# Nanobody substitutions against staphylococcal TRAP

The target was the signal transduction protein TRAP from Staphylococcus.

Target sequence: MLLSHKDLLYQIEEDGTAVTIYKNNDAKTYTAIEATGELAPHHFCVLNYIKVDMNHSETFEERILSRTAALNDVHGFISLRILRPLDPQNHYVVISLWDDRKSFEVWQDSKQPLNYHNQCHGVMDNDIVNSDLSYNIKFDTK

Starting nanobody, numbered sequentially along the chain: QVQLVESGGGLVQAGGSLRLSCAASGSISSFNRVGWYRQAPGKQRELVAAIYGDGIIRYADSVKGRFTLSRDNAKNTVYLQMNSLKPEDTAVYYCNVSRNNSYWGQGTQVTVSS

Computed backbone of the complex, before any changes:
């Protein structure tokens, strides 16, 4: 299934467990190690690019996959993909789809008052994840 | 759509072995992740072992070398062979299959006595 960014900057193609992300004709291939819900147009999409140390990729996956079930009950959450890069030097990509930007922001803000990020900090430890090289992209799907 | 039934749990002495089985009521040949989680009382559920769509098998550090995950696609069954069991392995073990939704078994209790 194809997902188009409104600026056509990103295209996401799924073929079984293989996922290809096109950015300005640059294609990168991934294995989806988590998939929940359908990727569909007319939603709010967050792409979280996470730079993981190659020597800690297994630890990163253990930690993130132990935490993903918490999203299934969140209001306005639609779908999730956790993407392992074929080239281990590339970023992991987490795709999350939301009803709208507000649903995502309500969820994001609810974690800050409850210090939820500190409880999940082990996933984003500096010896596992390089936060300076990690980033996210948000867009409406069309 | 996919029903998962676990078996093989029980009480075992430290150093012993158990083999968990998970029978699926539907095809498991194209899922993103097929494997096992566990949850001890008062702890968060954690991934134990999984097979992914690219054929990679991964284990939690705490079980590596002691547990072996395998799959029989013809029988739609996933196995977890647990050797050299320790009291800290005591938990409810859940079979998990991920594709468009997460499918979970009912859980099977594993208790390792010292």
């Amino acid at each position: 299934m194809l997902l188009s960014h409104k600026d056509l900057l990103y295209q996401i193609e799924e073929d079984g467990t293989a996922v290809t992300i096109y950015k300005n004709n640059d294609a990168k291939t991934y294995t989806a190690i988590e998939a929940t819900g359908e990727l569909a147009p007319h939603h709010f999409c967050v792409l979280n690019y996470i730079k993981v140390d190659m020597n800690h990729s297994e630890t990163f996956e253990e930690r993130i996959l132990s935490r993903t079930a918490a999203l299934n009950d969140v209001h306005g959450f639609i779908s999730l993909r956790i993407l392992r890069p074929l080239d281990p030097q590339n970023h992991y990509v987490v795709i999350s789809l939301w009803d709208d930007r507000k649903s995502f922001e309500v969820w994001q803000d609810s974690k800050q008052p409850l210090n939820y990020h500190n409880q999940c900090h082990g996933v984003m430890d500096n010896d596992i994840v390089n936060s300076d090289l990690s980033y996210n992209i948000k867009f409406d799907t069309k | 759509q996919v029903q998962l039934v676990e078996s093989g749990g029980g009480l075992v002495q430290a150093g012993g072995s158990l083999r968990l089985s998970c029978a699926a009521s539907g095809s498991i040949s194209s899922f993103n992740r097929v494997g096992w989680y566990r949850q001890a009382p008062g702890k968060q559920r954690e991934l134990v072992a999984a097979i992914y769509g690219d054929g990679i098998i991964r284990y939690a550090d705490s079980v590596k070398g002691r547990f072996t995950l395998s799959r029989d696609n013809a029988k739609n069954t996933v196995y977890l062979q647990m050797n050299s069991l320790k009291p800290e392995d005591t938990a409810v073990y859940y079979c998990n299959v991920s594709r468009n939704n997460s499918y979970w078994g009912q859980g099977t209790q594993v208790t390792v006595s010292s």

Structures and outcomes alike were computed rather than measured, with each effect on binding predicted from a modelled interface.

## Round 1

The nanobody received R to Q at position 33 and D to L at position 54. In CDR1, R33 had formed a salt bridge with target E34, hydrogen-bonded to the I33 backbone and rested against L65. In CDR2, D54 had paired with target R84 and hydrogen-bonded to T31.

The substitutions were expected to reduce affinity sharply. No reliable binding arrangement emerged, plausibly because two salt bridges were removed at once.

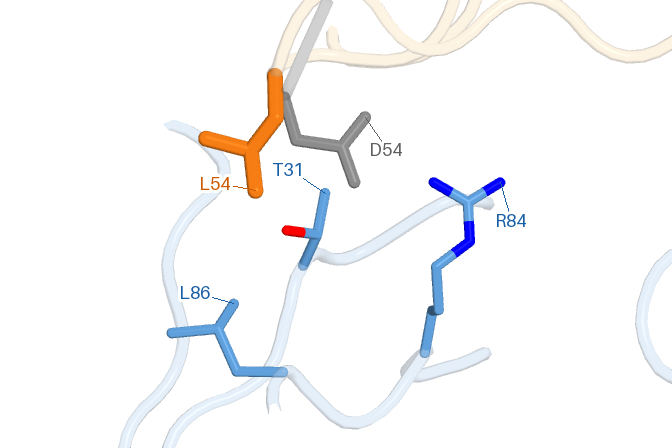
D to L at position 54, overlaid on the earlier pose near target T31 and R84, with the old side chain gray, the new one orange and target residues blue. Here and below, any dashes link polar atoms that lie close in one sampled model; some don't hold up in repeat predictions, and the text doesn't count them.

## Round 2

Two CDR2 residues changed: Y to E at position 52 and R to W at position 58. Y52 had lain against target I33, L65 and R84, while R58 had touched target E58 and formed a salt bridge with E61.

Predicted affinity fell steeply, and the model could not place the nanobody convincingly. Glutamate probably suited the partly hydrophobic patch poorly, and tryptophan could not replace the charge pairing.

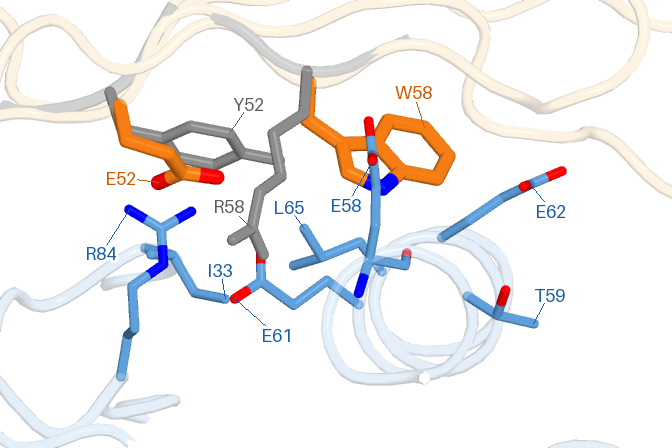
Y to E at position 52 and R to W at position 58, overlaid on the earlier pose near target I33, E61, L65 and R84.

## Round 3

Next came F to I at position 31 and I to L at position 56. The nanobody's F31 had only grazed target T17, and I56 had leaned on target R84.

This pair was expected to reduce affinity. L56 scarcely reached R84, and nanobody D54 lost its hydrogen bond to target T31. A looser CDR2 fit may have outweighed new contacts from nanobody Y37 and W104 to target A69.

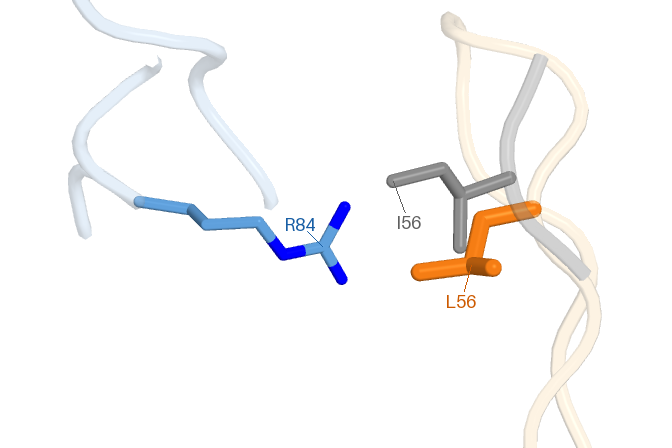
I to L at position 56, beside target R84.

## Round 4

The substitutions were F to G at position 31, at the fringe of target T17, and Y to S at position 52, whose ring had met target I33, L65 and R84.

A large loss of affinity was predicted, with no dependable pose. Serine was probably too small to cover that patch, and glycine may have loosened CDR1.

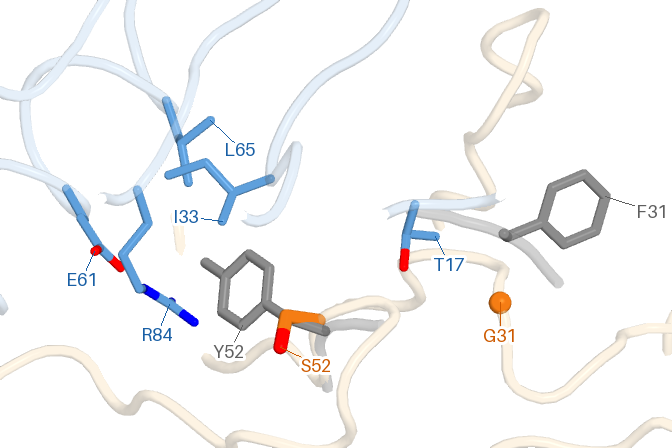
F to G at position 31 and Y to S at position 52, overlaid on the earlier pose near target T17, I33, L65 and R84.

## Round 5

S to Y at position 30 accompanied Y to H at position 52. The serine had brushed target T17, and the tyrosine had covered target I33, L65 and R84.

Affinity was expected to drop greatly, and the pose was again uncertain. Histidine's smaller, more polar ring may have suited the patch poorly, though the added bulk at position 30 could also have interfered.

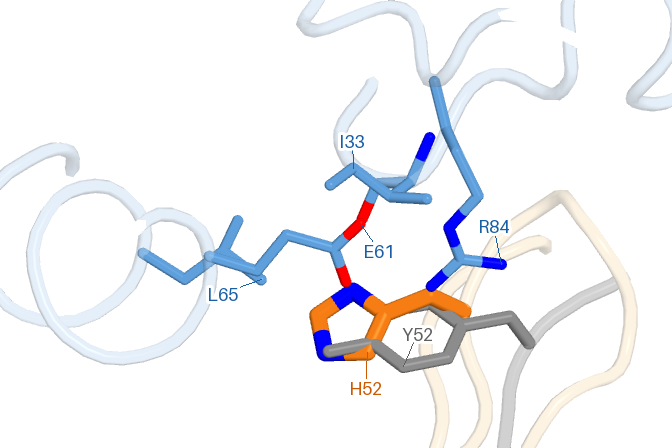
Y to H at position 52, overlaid on the earlier pose near target I33, L65 and R84.

## Round 6

This round combined S to T at position 30 with Y to F at position 52, again replacing the residues that had skimmed target T17 and rested on target I33, L65 and R84.

The pair was expected to enhance affinity greatly and became the running best. T30 made no persistent contact, while F52 kept all of tyrosine's partners. Dropping the hydroxyl may have avoided burying a polar group, but the contacts alone did not explain the gain or say which substitution supplied it.

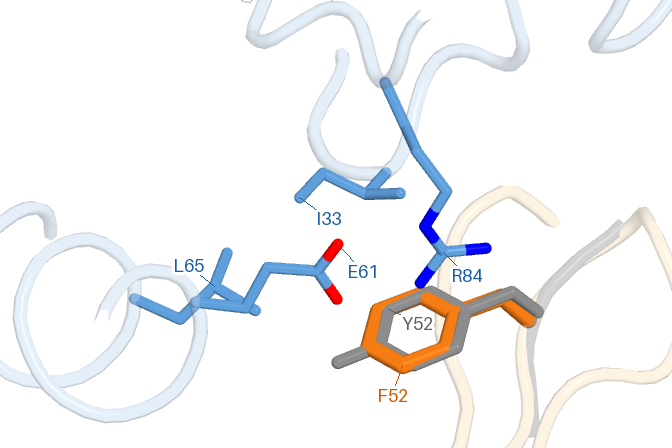
Y to F at position 52, among target I33, L65 and R84.

## Round 7

The running best received F to Y at position 52 and I to K at position 56. Both old residues had touched target R84, with F52 also reaching I33 and L65.

The expected result was reduced affinity. Y52 kept the same partners, but K56 brought a positive charge beside R84, and nanobody D54 lost its hydrogen bond to target T31. Repulsion, the restored hydroxyl or both could have been responsible.

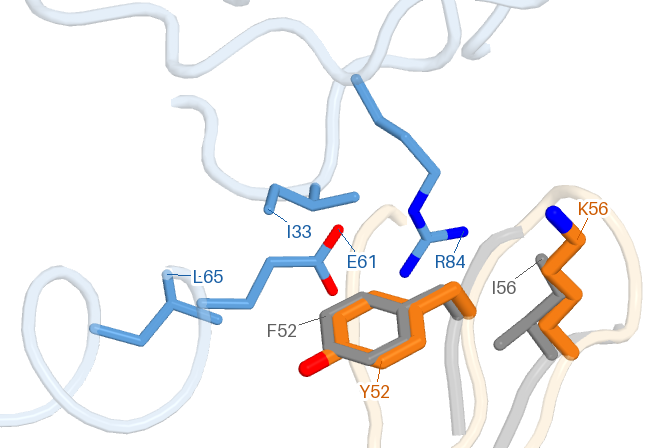
F to Y at position 52 and I to K at position 56, near target I33, L65 and R84.

## Round 8

V to M at position 34 was paired with G to S at position 53. The nanobody's V34 had made no lasting target contact, and G53 had only just reached target T17.

Affinity was expected to rise, so both were carried forward. S53 nestled against T17 and hydrogen-bonded to it, a likely source of the gain. M34 still made no steady contact, although it could have helped indirectly.

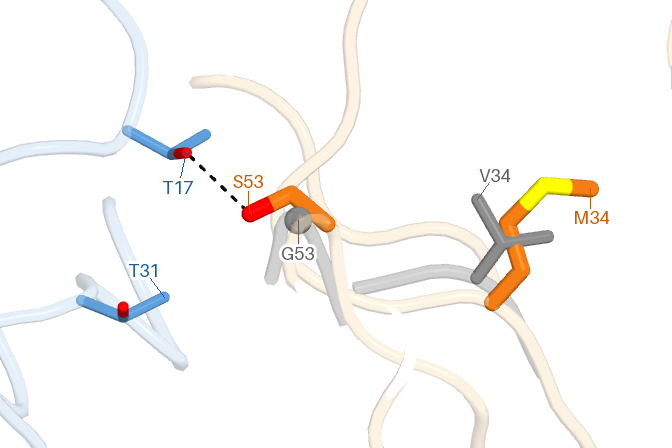
G to S at position 53 and V to M at position 34, with target T17 and T31.

## Round 9

The substitutions were D to R at position 54 and R to K at position 58. D54 had touched target T31 and paired with R84. The nanobody's R58 had hydrogen-bonded to target S57, touched E58 and paired with E61.

The prediction was a severe reduction in affinity, without a trustworthy pose. Reversing the charge at position 54 probably turned attraction to R84 into repulsion. Lysine stayed positive but lacked arginine's broad hydrogen-bonding group.

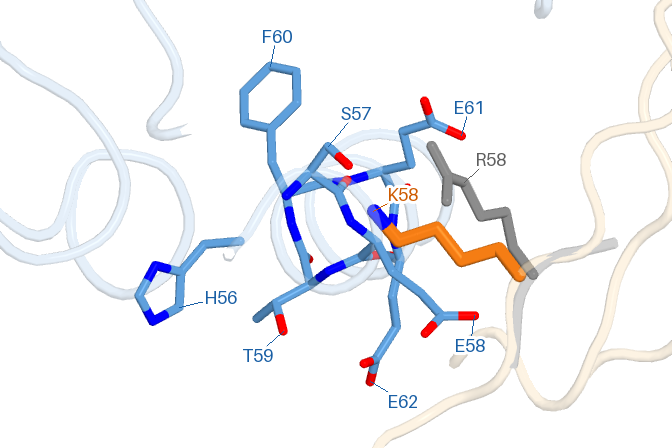
R to K at position 58, overlaid on the earlier pose near target S57, E58 and E61.

## Round 10

I to E at position 56 came with Y to N at position 59. I56 had rested on target R84, and the Y59 backbone had hydrogen-bonded to target E58.

Together they were expected to reduce affinity. Both contacts survived, but E56 formed no salt bridge with R84, and nanobody R58 lost its hydrogen bond to target S57. Glutamate may have paid the cost of shedding water without gaining a partner.

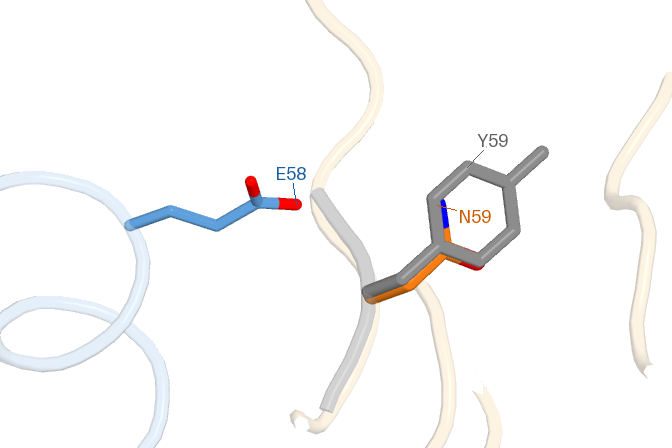
Y to N at position 59, beside target E58.

## Round 11

In CDR3, the substitutions were S to N at position 98 and N to G at position 100. S98 had hydrogen-bonded to target E34, and the N100 backbone to that of target G37.

These were expected to enhance affinity and joined the running best. N98 kept the E34 bond, lay against that residue and also bonded to the target A35 backbone. G100 made backbone bonds to both A35 and G37. Asparagine's reach and glycine's flexibility probably let the loop fit this strand more closely.

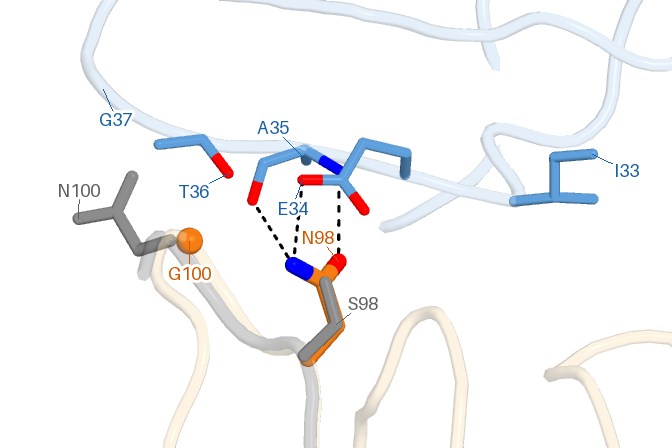
S to N at position 98 and N to G at position 100, along target E34, A35 and G37.

## Round 12

The nanobody received F to I at position 52 and V replaced I in a second substitution, I to V at position 56. F52 had spanned target I33, L65 and R84, and I56 had also touched R84.

Lower affinity was predicted. I52 reached only I33, V56 hardly met R84, and nanobody D54 and R58 lost contacts too. The smaller side chains apparently left the patch underfilled, despite remaining hydrophobic.

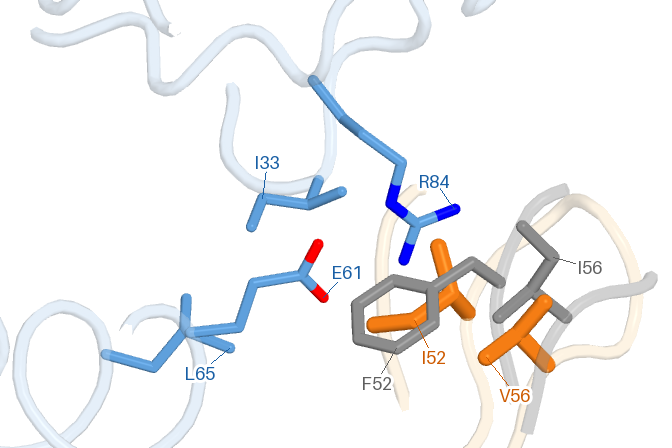
F to I at position 52 and I to V at position 56, near target I33, L65 and R84.

## Round 13

N to H at position 32 was combined with N to S at position 98. N32 had hydrogen-bonded to the target A32 backbone, and N98 to target E34 and the A35 backbone.

The combination was expected to reduce affinity. H32 touched target T17, A32 and A35 but made no hydrogen bond, and S98 held only E34. Nanobody G100 and N101 also lost their backbone bonds to A35, suggesting a poorer fit along the strand.

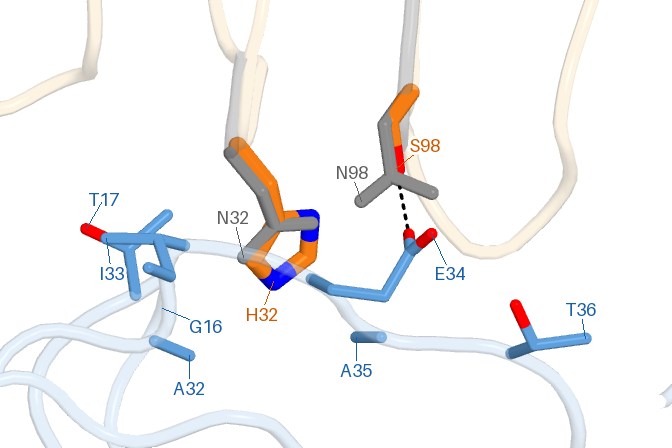
N to H at position 32 and N to S at position 98, near target T17, A32, E34 and A35.

## Round 14

The same asparagines, bonded to target A32, E34 and A35, underwent N to M at position 32 and N to H at position 98.

Predicted affinity declined. H98 preserved the hydrogen bonds, and M32 spread across target T17 and A32 through A35. However, the bond to A32 disappeared, as did those from nanobody G100 to target A35 and G37. Extra packing apparently did not compensate for lost backbone bonds.

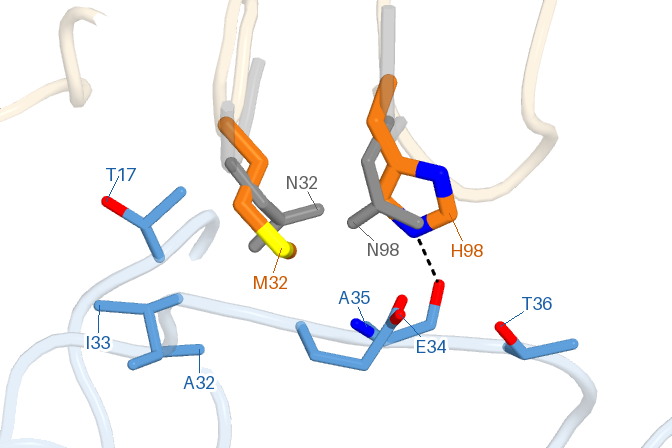
N to M at position 32 and N to H at position 98, near target T17 and A32 through T36.

## Round 15

R to N at position 33 accompanied D to Q at position 54. The old residues had formed salt bridges with target E34 and R84, respectively, and hydrogen bonds with I33 and T31.

The pair was expected to reduce affinity drastically, and no credible pose was found. As in round 1, both charges were gone, suggesting that neutral polar groups could not stand in for at least one of them.

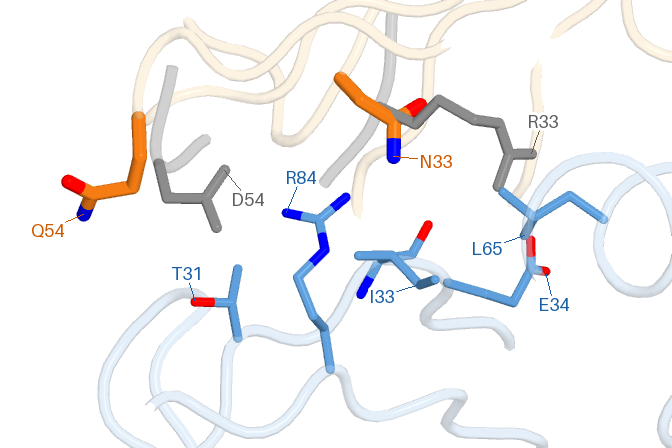
R to N at position 33 and D to Q at position 54, overlaid on the earlier pose near target T31, I33, E34 and R84.

## The best design and what TRAP favors

The best design came from round 11 and carried T30, M34, F52, S53, N98 and G100. It had a confidently modelled interface and was expected to bind far more tightly than the starting nanobody.

Final sequence: QVQLVESGGGLVQAGGSLRLSCAASGSISTFNRMGWYRQAPGKQRELVAAIFSDGIIRYADSVKGRFTLSRDNAKNTVYLQMNSLKPEDTAVYYCNVNRGNSYWGQGTQVTVSS

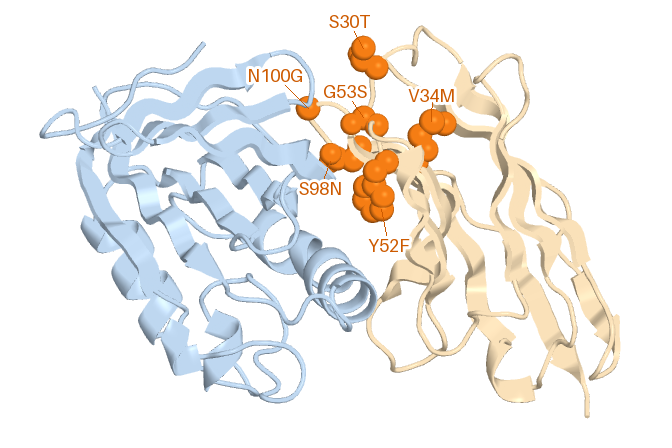
The final complex, with the target pale blue, the nanobody pale orange and side chains that differ from the start as orange spheres.

Substitutions always came in pairs, so preferences at single positions remain inferences. The predictions favored complementary charges: nanobody R33 against target E34, D54 against R84 and R58 against E61. They favored phenylalanine at position 52 over target I33, L65 and R84, with isoleucine beside it at position 56. Near the target's loops and strand, they favored compact residues able to make hydrogen bonds: S53 to T17, N32 to A32, N98 to E34 and A35, and the G100 backbone to A35 and G37.

The predictions argued against removing or reversing the paired charges, putting small or strongly polar residues at position 52, charging position 56, and trading bonds to the target's backbone for extra bulk.